The starting design is a 64-residue minibinder whose three helices sit against a largely loop-built patch on the thioredoxin domain of Arabidopsis thaliana protein disulfide isomerase-like 1-5. All structures and binding outcomes here come from computed models of the pair, not from measurement.

Target sequence: LQEDRPEQQSEAETVSKAQRIVLELNGDYTKRVIDGNEFVMVLGYAPWCARSAELMPRFAEAATALKEIGSSVLMAKIDGDRYSKIASELEIKGFPTLLLFVNGTSLTYNGGSSAEDIVIWVQKKTG

Starting binder: SMREVYERAKRNFKRLGLSTDDVDGHYARILAAERGLGVSEAEKREAEEMLRRMLGWAERRLAQ

Co-folded model of the target and the binder:
């Protein structure tokens, strides 16, 4: 997915690299990924949702930061409009929704939208 | 009509307890294009597609 705020070359390049480490889920693999990993954080988004578009680069930055500090969490995203049946099964009822799956059981993220907020919370739940 | 799609999508998002800001925003882009206010025909078609997807998604959510 392309970021929508590339105002500077180095910022756009950094965000683009971070977006490549966020796994895009589809209907075929979603349950297998969630059930096969101890920690999976999922961003449920929709392409028509402005708040999802604003959060996506921050989620990608959080993924980079978590990888840099050695977290085992798998950072992933799913288009919940396109995959609405699977999203509903995961209890993604609106967008954006951030869930952390711990051995397949979800915890809802209700914190702030900055990468730092996401990192701190994920570290508390996985650390 | 797109006005009917908009009104239904907005009503359904309200029923779901969701913000209607995105529904309003996509419809505003359609109206801007119709009024020649710097929104291209391609952007208009995209906003129309987004509203139809939002309506369909909300209908599926309400049927659950």

Binder residues F13, H26, M50, M54 and W57 gather around the target's W48, while binder D22 lies against target C49 and A50. Along helix 3, R53 and R60 pair with target aspartates, R61 meets target K93, and the terminal Q64 hydrogen-bonds to target S88. Each round mutates the working design, meaning the best binder so far.

Round 1. What is the predicted binding consequence of R53->K + R60->Q + R61->E? R53 rests on target P47 and forms salt bridges with D79 and D81, R60 bonds to target D81 and S84, and R61 holds the backbone of target K93.

Result: Greatly reduced binding is predicted, with no reliable placement of the binder. Removing positive charge near the target's aspartates is a plausible cause, though the mutations cannot be judged separately.

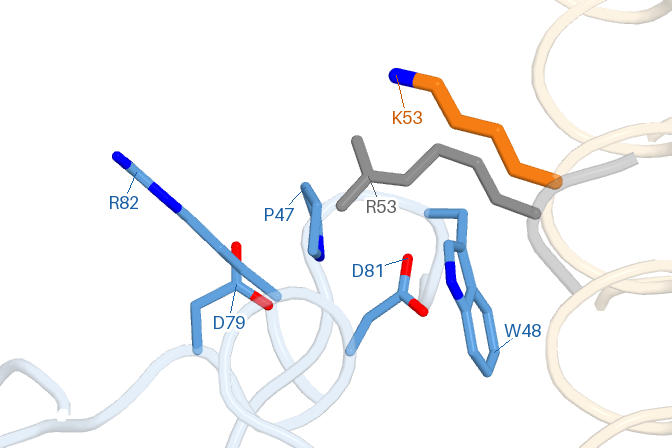
R53->K near target P47, D79 and D81, with the old side chain gray, the new one orange and target residues blue. These views use one predicted model apiece and draw its polar contacts as dashes; the text follows the consensus of the predictions, so the two can differ.

Round 2. In the model, does R60->D + R61->Y + Q64->L tighten or loosen the complex? R60 bonds to target D81 and S84, R61 to target K93, and Q64 to target S88.

Result: It loosens the modelled complex severely, leaving the binding geometry uncertain. An aspartate at 60 would probably repel target D81, and a leucine side chain at 64 cannot hydrogen-bond.

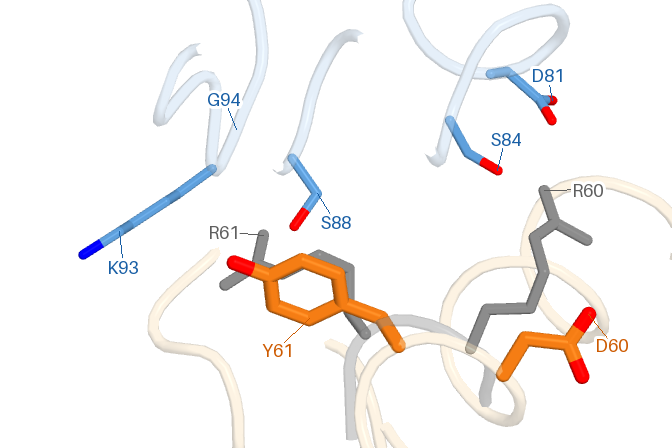
R60->D and R61->Y overlaid on the earlier pose, near target D81, S84 and K93.

Round 3. Does H26->Y + L37->E + V39->M disrupt association with the target? H26 leans on target W48 and hydrogen-bonds to its backbone, while the binder's loop residues L37 and V39 make no lasting contact.

Result: No, predicted association is promoted, and this becomes the working design. Y26 lies against W48 without the hydrogen bond, and E37 and M39 stay off the target. The contacts do not explain the gain.

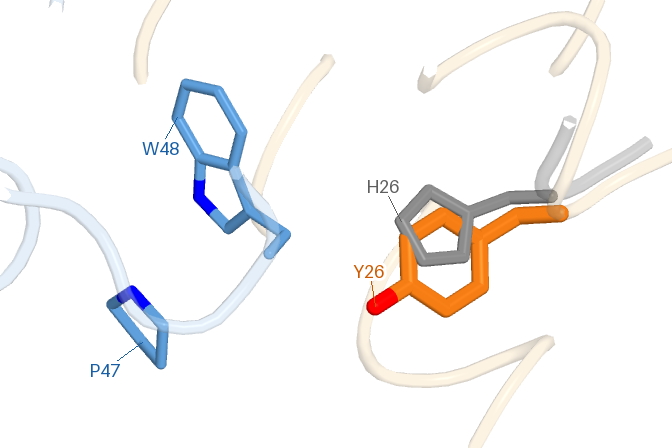
H26->Y beside target P47 and W48.

Round 4. Would the M54->H variant outcompete the working design? M54, in helix 3, presses against target W48.

Result: No, it is predicted to lose badly, and no dependable pose emerges. Flexible, nonpolar methionine probably fits against the tryptophan in a way that a rigid, more polar imidazole cannot.

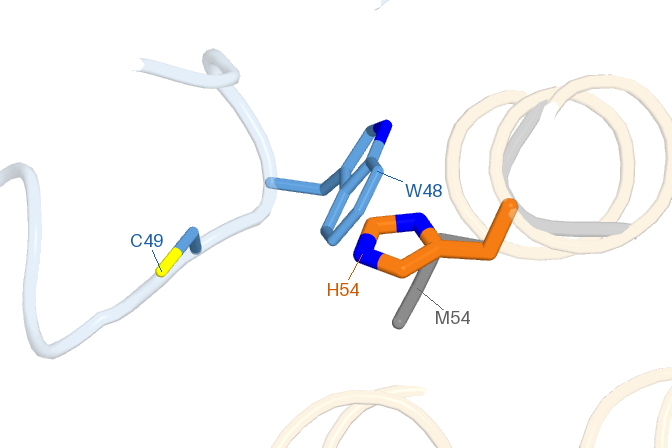
M54->H overlaid on the earlier pose, beside target W48 and C49.

Round 5. What is the expected affinity change for W57->N? This helix 3 tryptophan spans target W48, D81 and F95.

Result: A large predicted decrease. N57 touches and hydrogen-bonds to D81 but reaches neither aromatic residue. Binder R53 and R60 lose their salt bridges to target D81, although R61 gains one. New contacts apparently cannot replace the broad indole surface.

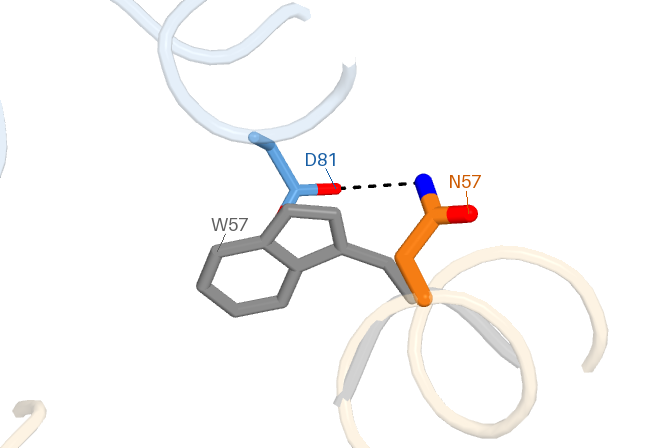
W57->N beside target D81, with the old binder overlaid on the new pose.

Round 6. Quick question: does Y26->I make the binder bind better? The ring of Y26 extends from helix 2 onto target W48.

Result: No, predicted binding is far worse. I26 only grazes W48, suggesting that a short, branched side chain lacks the necessary reach and shape, however hydrophobic it is.

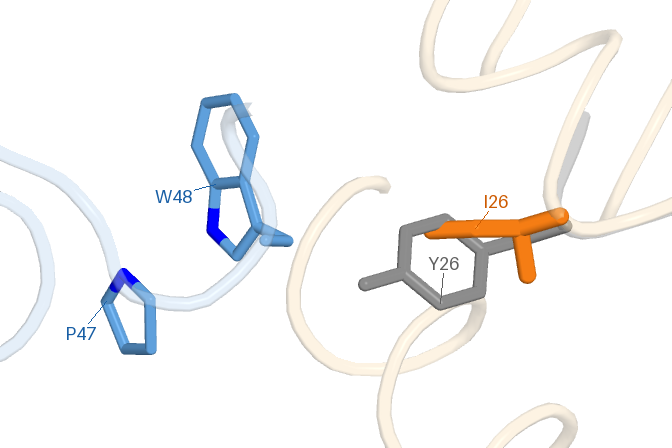
Y26->I beside target P47 and W48.

Round 7. How would you summarise the binding consequence of Y26->F + R53->K + M54->F + R60->M? Y26 and M54 flank target W48, both arginines pair with target D81, and R60 also bonds to target S84.

Result: Sharply reduced binding is predicted, without a trustworthy pose. Weaker pairing with D81 or crowding by F54 could be responsible, so this says little about F26 alone.

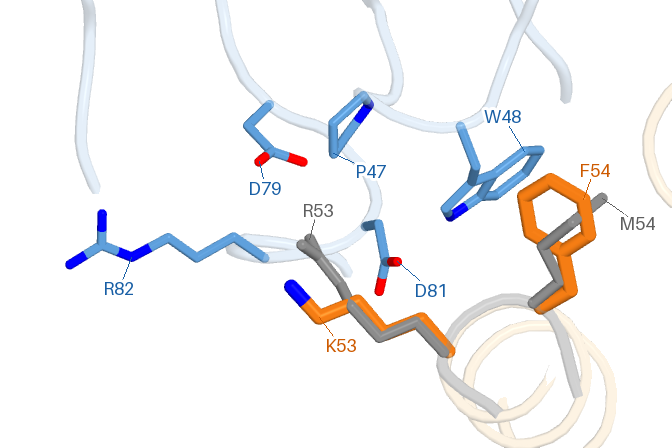
R53->K and M54->F overlaid on the earlier pose, near target W48, D79 and D81.

Round 8. Does Y26->P tighten or loosen the modelled complex? Y26 contacts target W48 from within helix 2.

Result: It loosens the modelled complex greatly, and the binder cannot be placed with confidence. Proline removes the aromatic ring and, lacking a backbone NH, may also distort the helix.

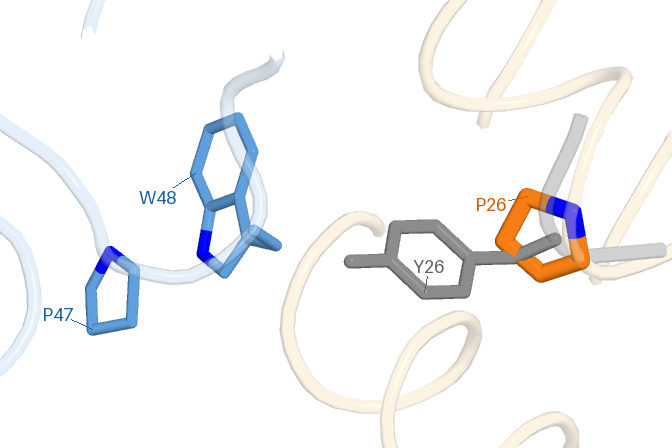
Y26->P beside target P47 and W48.

Round 9. Does Y26->H disrupt association? This swaps the tyrosine lying on target W48 for the original histidine.

Result: No, predicted association is about the same, and the working design keeps Y26. H26 touches W48 and bonds to its backbone, while binder R53 regains contact with target P47. Either flat ring seems to serve, so tyrosine alone is unlikely to explain round 3.

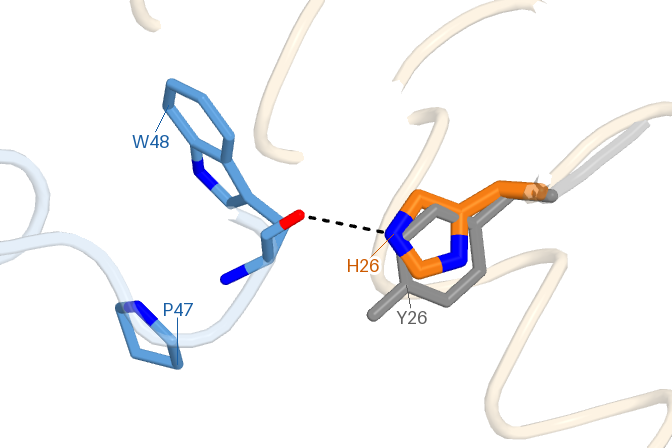
Y26->H beside target P47 and W48.

Round 10. Would L18->H + D22->L + R53->H outcompete the working design? L18 brushes target K93 and G94, D22 touches target C49 and bonds to the A50 backbone, and R53 pairs with target D81.

Result: No, it is expected to lose heavily, with no clear docking arrangement. Leucine cannot reproduce the aspartate's hydrogen bond, and short, mostly neutral histidine is probably a poor partner for D81.

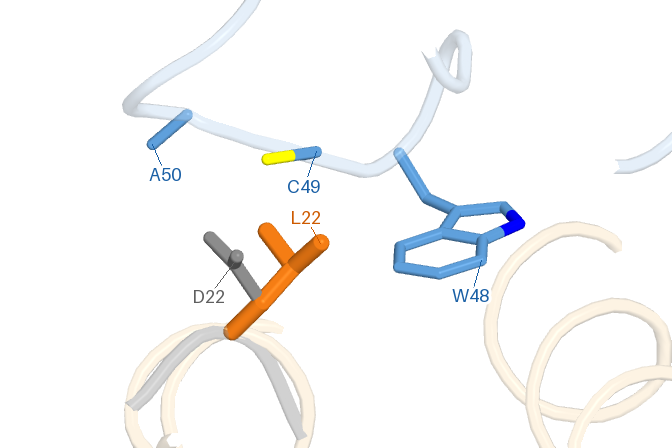
D22->L overlaid on the earlier pose, beside target W48, C49 and A50.

Round 11. What affinity change is expected for R61->M? R61, late in helix 3, lies along target K93 and hydrogen-bonds to its backbone.

Result: An increase is expected, and M61 enters the working design. Methionine gives up the hydrogen bond but stays against K93. It may suit the lysine's hydrocarbon stem while avoiding repulsion between neighbouring positive charges.

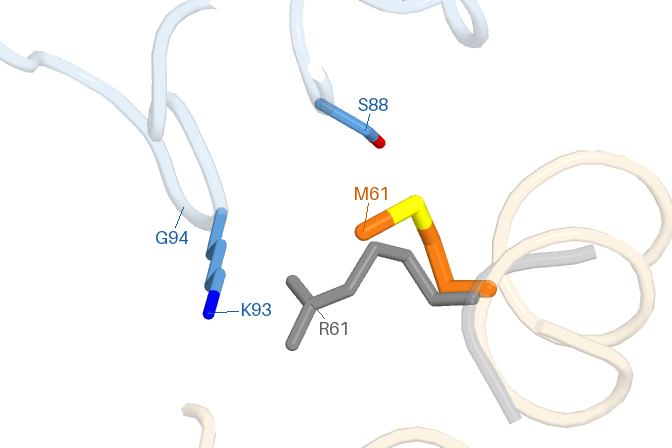
R61->M near target S88, K93 and G94.

Round 12. Does F13->D + D22->P + R53->M + M61->G make the binder bind better? F13 meets target W48, D22 target C49 and A50, R53 target D79 and D81, and M61 target K93.

Result: No, computed binding is far worse, and the pose is unresolved. The mutations remove an aromatic ring and a salt-bridging group, and proline and glycine may weaken their helices. Any of these could contribute.

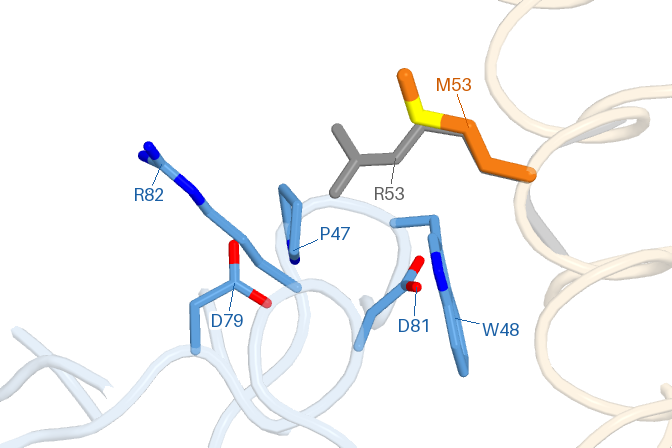
R53->M overlaid on the earlier pose, near target P47, D79 and D81.

Round 13. What is the binding consequence of T20->V + M50->L + M61->R? T20 sits in a loop with no persistent target contact, M50 touches target W48, and M61 touches target K93.

Result: Reduced binding is predicted. V20 stays off the target, L50 still meets W48, R61 recovers its bond to K93, and binder Y26 gains one to the W48 backbone. Undoing round 11 plausibly contributes, and added hydrogen bonds evidently guarantee nothing.

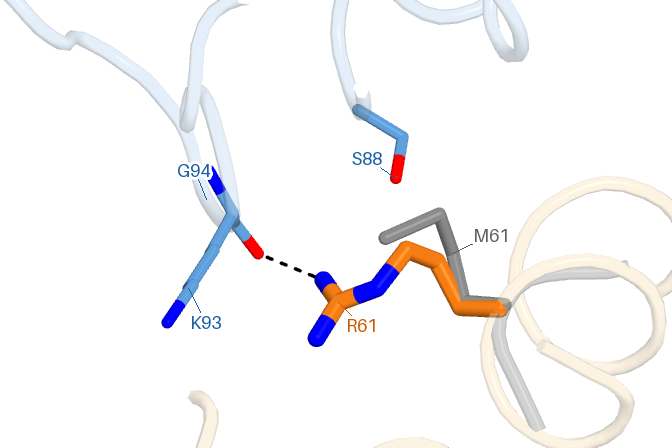
M61->R near target S88, K93 and G94.

Round 14. In the model, does E4->S + L18->M + S19->D tighten or loosen the complex? E4 and S19 have no regular target partner, and L18 only skims target K93 and G94.

Result: Neither; modelled binding is essentially unchanged, and the working design stays. D19 forms a salt bridge with target R51, while S4 and M18 make no stable contact. A charge pair on a loop may barely repay the cost of shedding water.

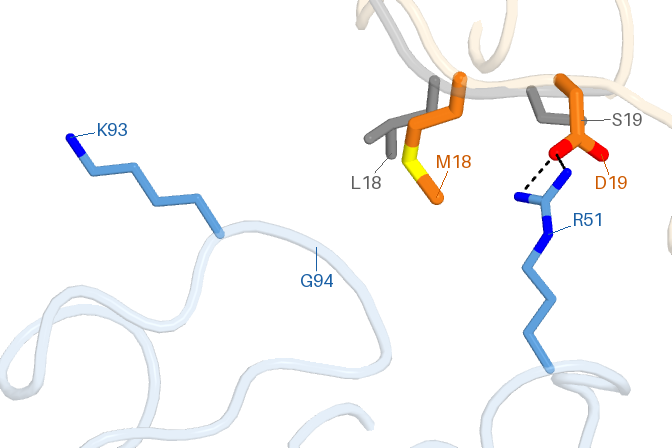
L18->M and S19->D near target R51, K93 and G94.

Round 15. Does Y26->Q disrupt association with the target? Y26 sets its ring against target W48.

Result: Yes, predicted association is strongly disrupted. Q26 hardly reaches W48. Glutamine can hydrogen-bond as histidine can, so their different outcomes point to the flat ring as the useful feature.

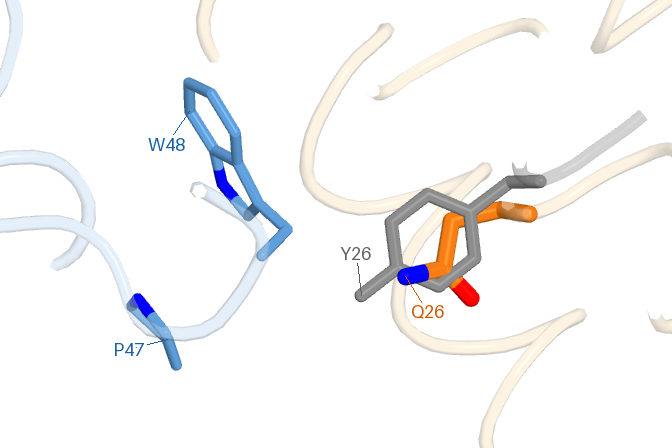
Y26->Q beside target P47 and W48.

Round 16. Would L18->V + M39->V + E46->R + M50->F outcompete the working design? L18 lightly touches target K93 and G94, M39 and E46 have no sustained contact, and M50 rests on target W48.

Result: Yes, it is predicted to, and all four mutations are carried forward. F50 covers target P47 as well as W48, V18 grazes K93, and V39 and R46 stay clear. Binder Y26 gains a bond to the W48 backbone, while R53 loses its bridge to target D79. Broader packing by F50 is a reasonable explanation, but no variant isolates it.

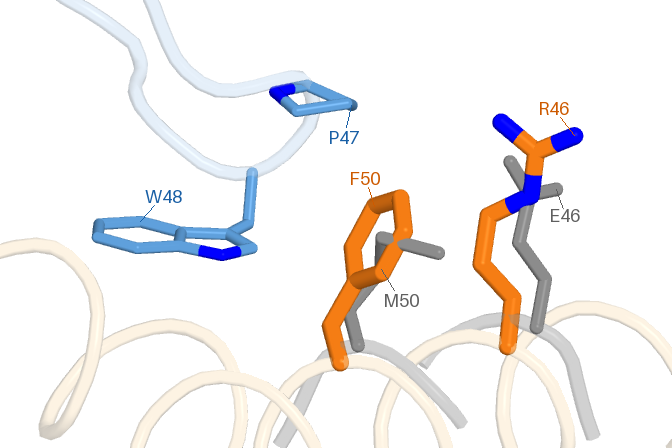
M50->F and E46->R, shown with target P47 and W48.

Round 17. What is the expected affinity change for Y26->H + E37->L + F50->M + M61->R, each a return to the starting residue? Y26 touches and bonds to target W48, F50 covers target P47 and W48, M61 now rests on target S88, and E37 has no steady partner.

Result: A large computed decrease. H26 and M50 keep the same partners, L37 stays away, R61 bonds to the target's K93 backbone, and binder R53 regains target D79. These contacts do not account for the drop, though it fits the earlier preference for methionine at 61.

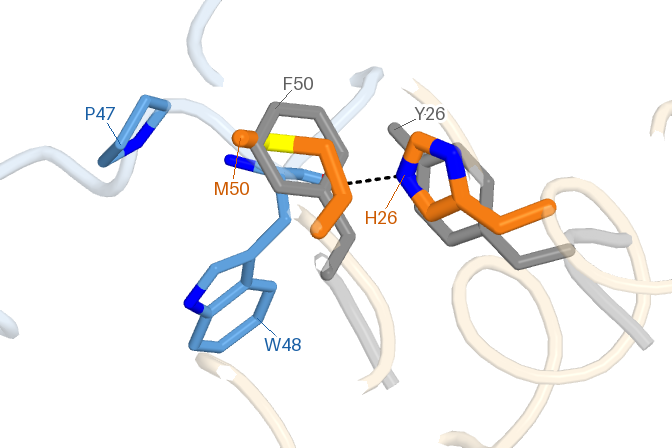
F50->M and Y26->H beside target P47 and W48.

Round 18. Does N12->Y + Y26->H + F50->L + M61->R make the binder bind better? N12 has no consistent contact, Y26 engages target W48, F50 target P47 and W48, and M61 target S88.

Result: No, it is predicted to bind far worse. H26 keeps only its backbone hydrogen bond, L50 misses P47, R61 returns to target K93, and Y12 finds no partner. Thinner packing around W48 may compound the cost of arginine at 61.

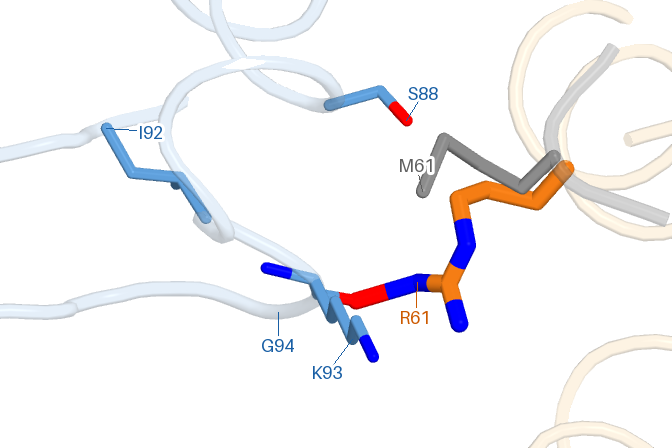
M61->R near target S88, I92, K93 and G94.

Round 19. How would you summarise the binding consequence of F13->I? F13 reaches from helix 1 to target W48.

Result: Greatly reduced binding is predicted. I13 has no lasting contact with the target. As at position 26, isoleucine seems too short to stand in for an aromatic ring.

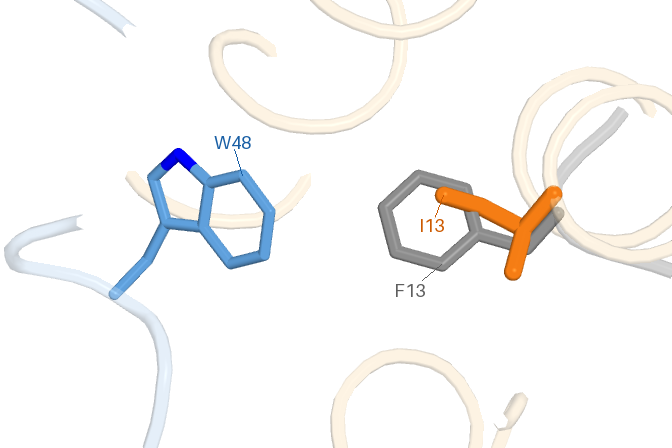
F13->I beside target W48.

The best design overall is the working design from round 16, which differs from the start by L18->V + H26->Y + L37->E + E46->R + M50->F + R61->M. It is predicted to bind far better than the starting binder, and its interface is modelled with confidence.

Final binder: SMREVYERAKRNFKRLGVSTDDVDGYYARILAAERGEGVSEAEKRRAEEFLRRMLGWAERMLAQ

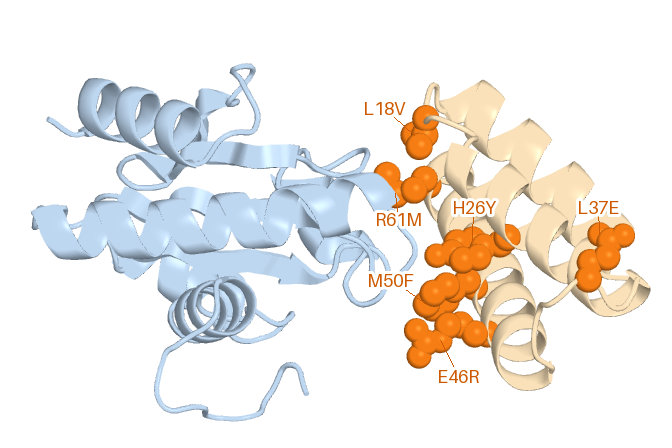
The final complex, with the target pale blue, the binder pale orange and side chains that differ from the start as orange spheres.

The predictions favor a binder that surrounds the target's W48 with large, close-fitting side chains: phenylalanine at 13, tyrosine or histidine at 26, methionine at 54, and tryptophan at 57, which also reaches target D81 and F95. Phenylalanine at 50 covers target P47 too, although its support comes only from combined mutations.

Around that core, they favor keeping binder R53 and R60 opposite target D81, D22 at the target's A50 backbone, and Q64 by target S88, again on evidence from grouped changes. At binder position 61, near target S88 and K93, neutral methionine is preferred to arginine.

The changes to avoid are replacing the rings at 13, 26 or 57 with smaller, non-aromatic side chains, putting histidine at 54 or proline in helix 2, and stripping positive charge from the positions facing target D81. An extra hydrogen bond or peripheral salt bridge is not enough by itself to improve predicted binding.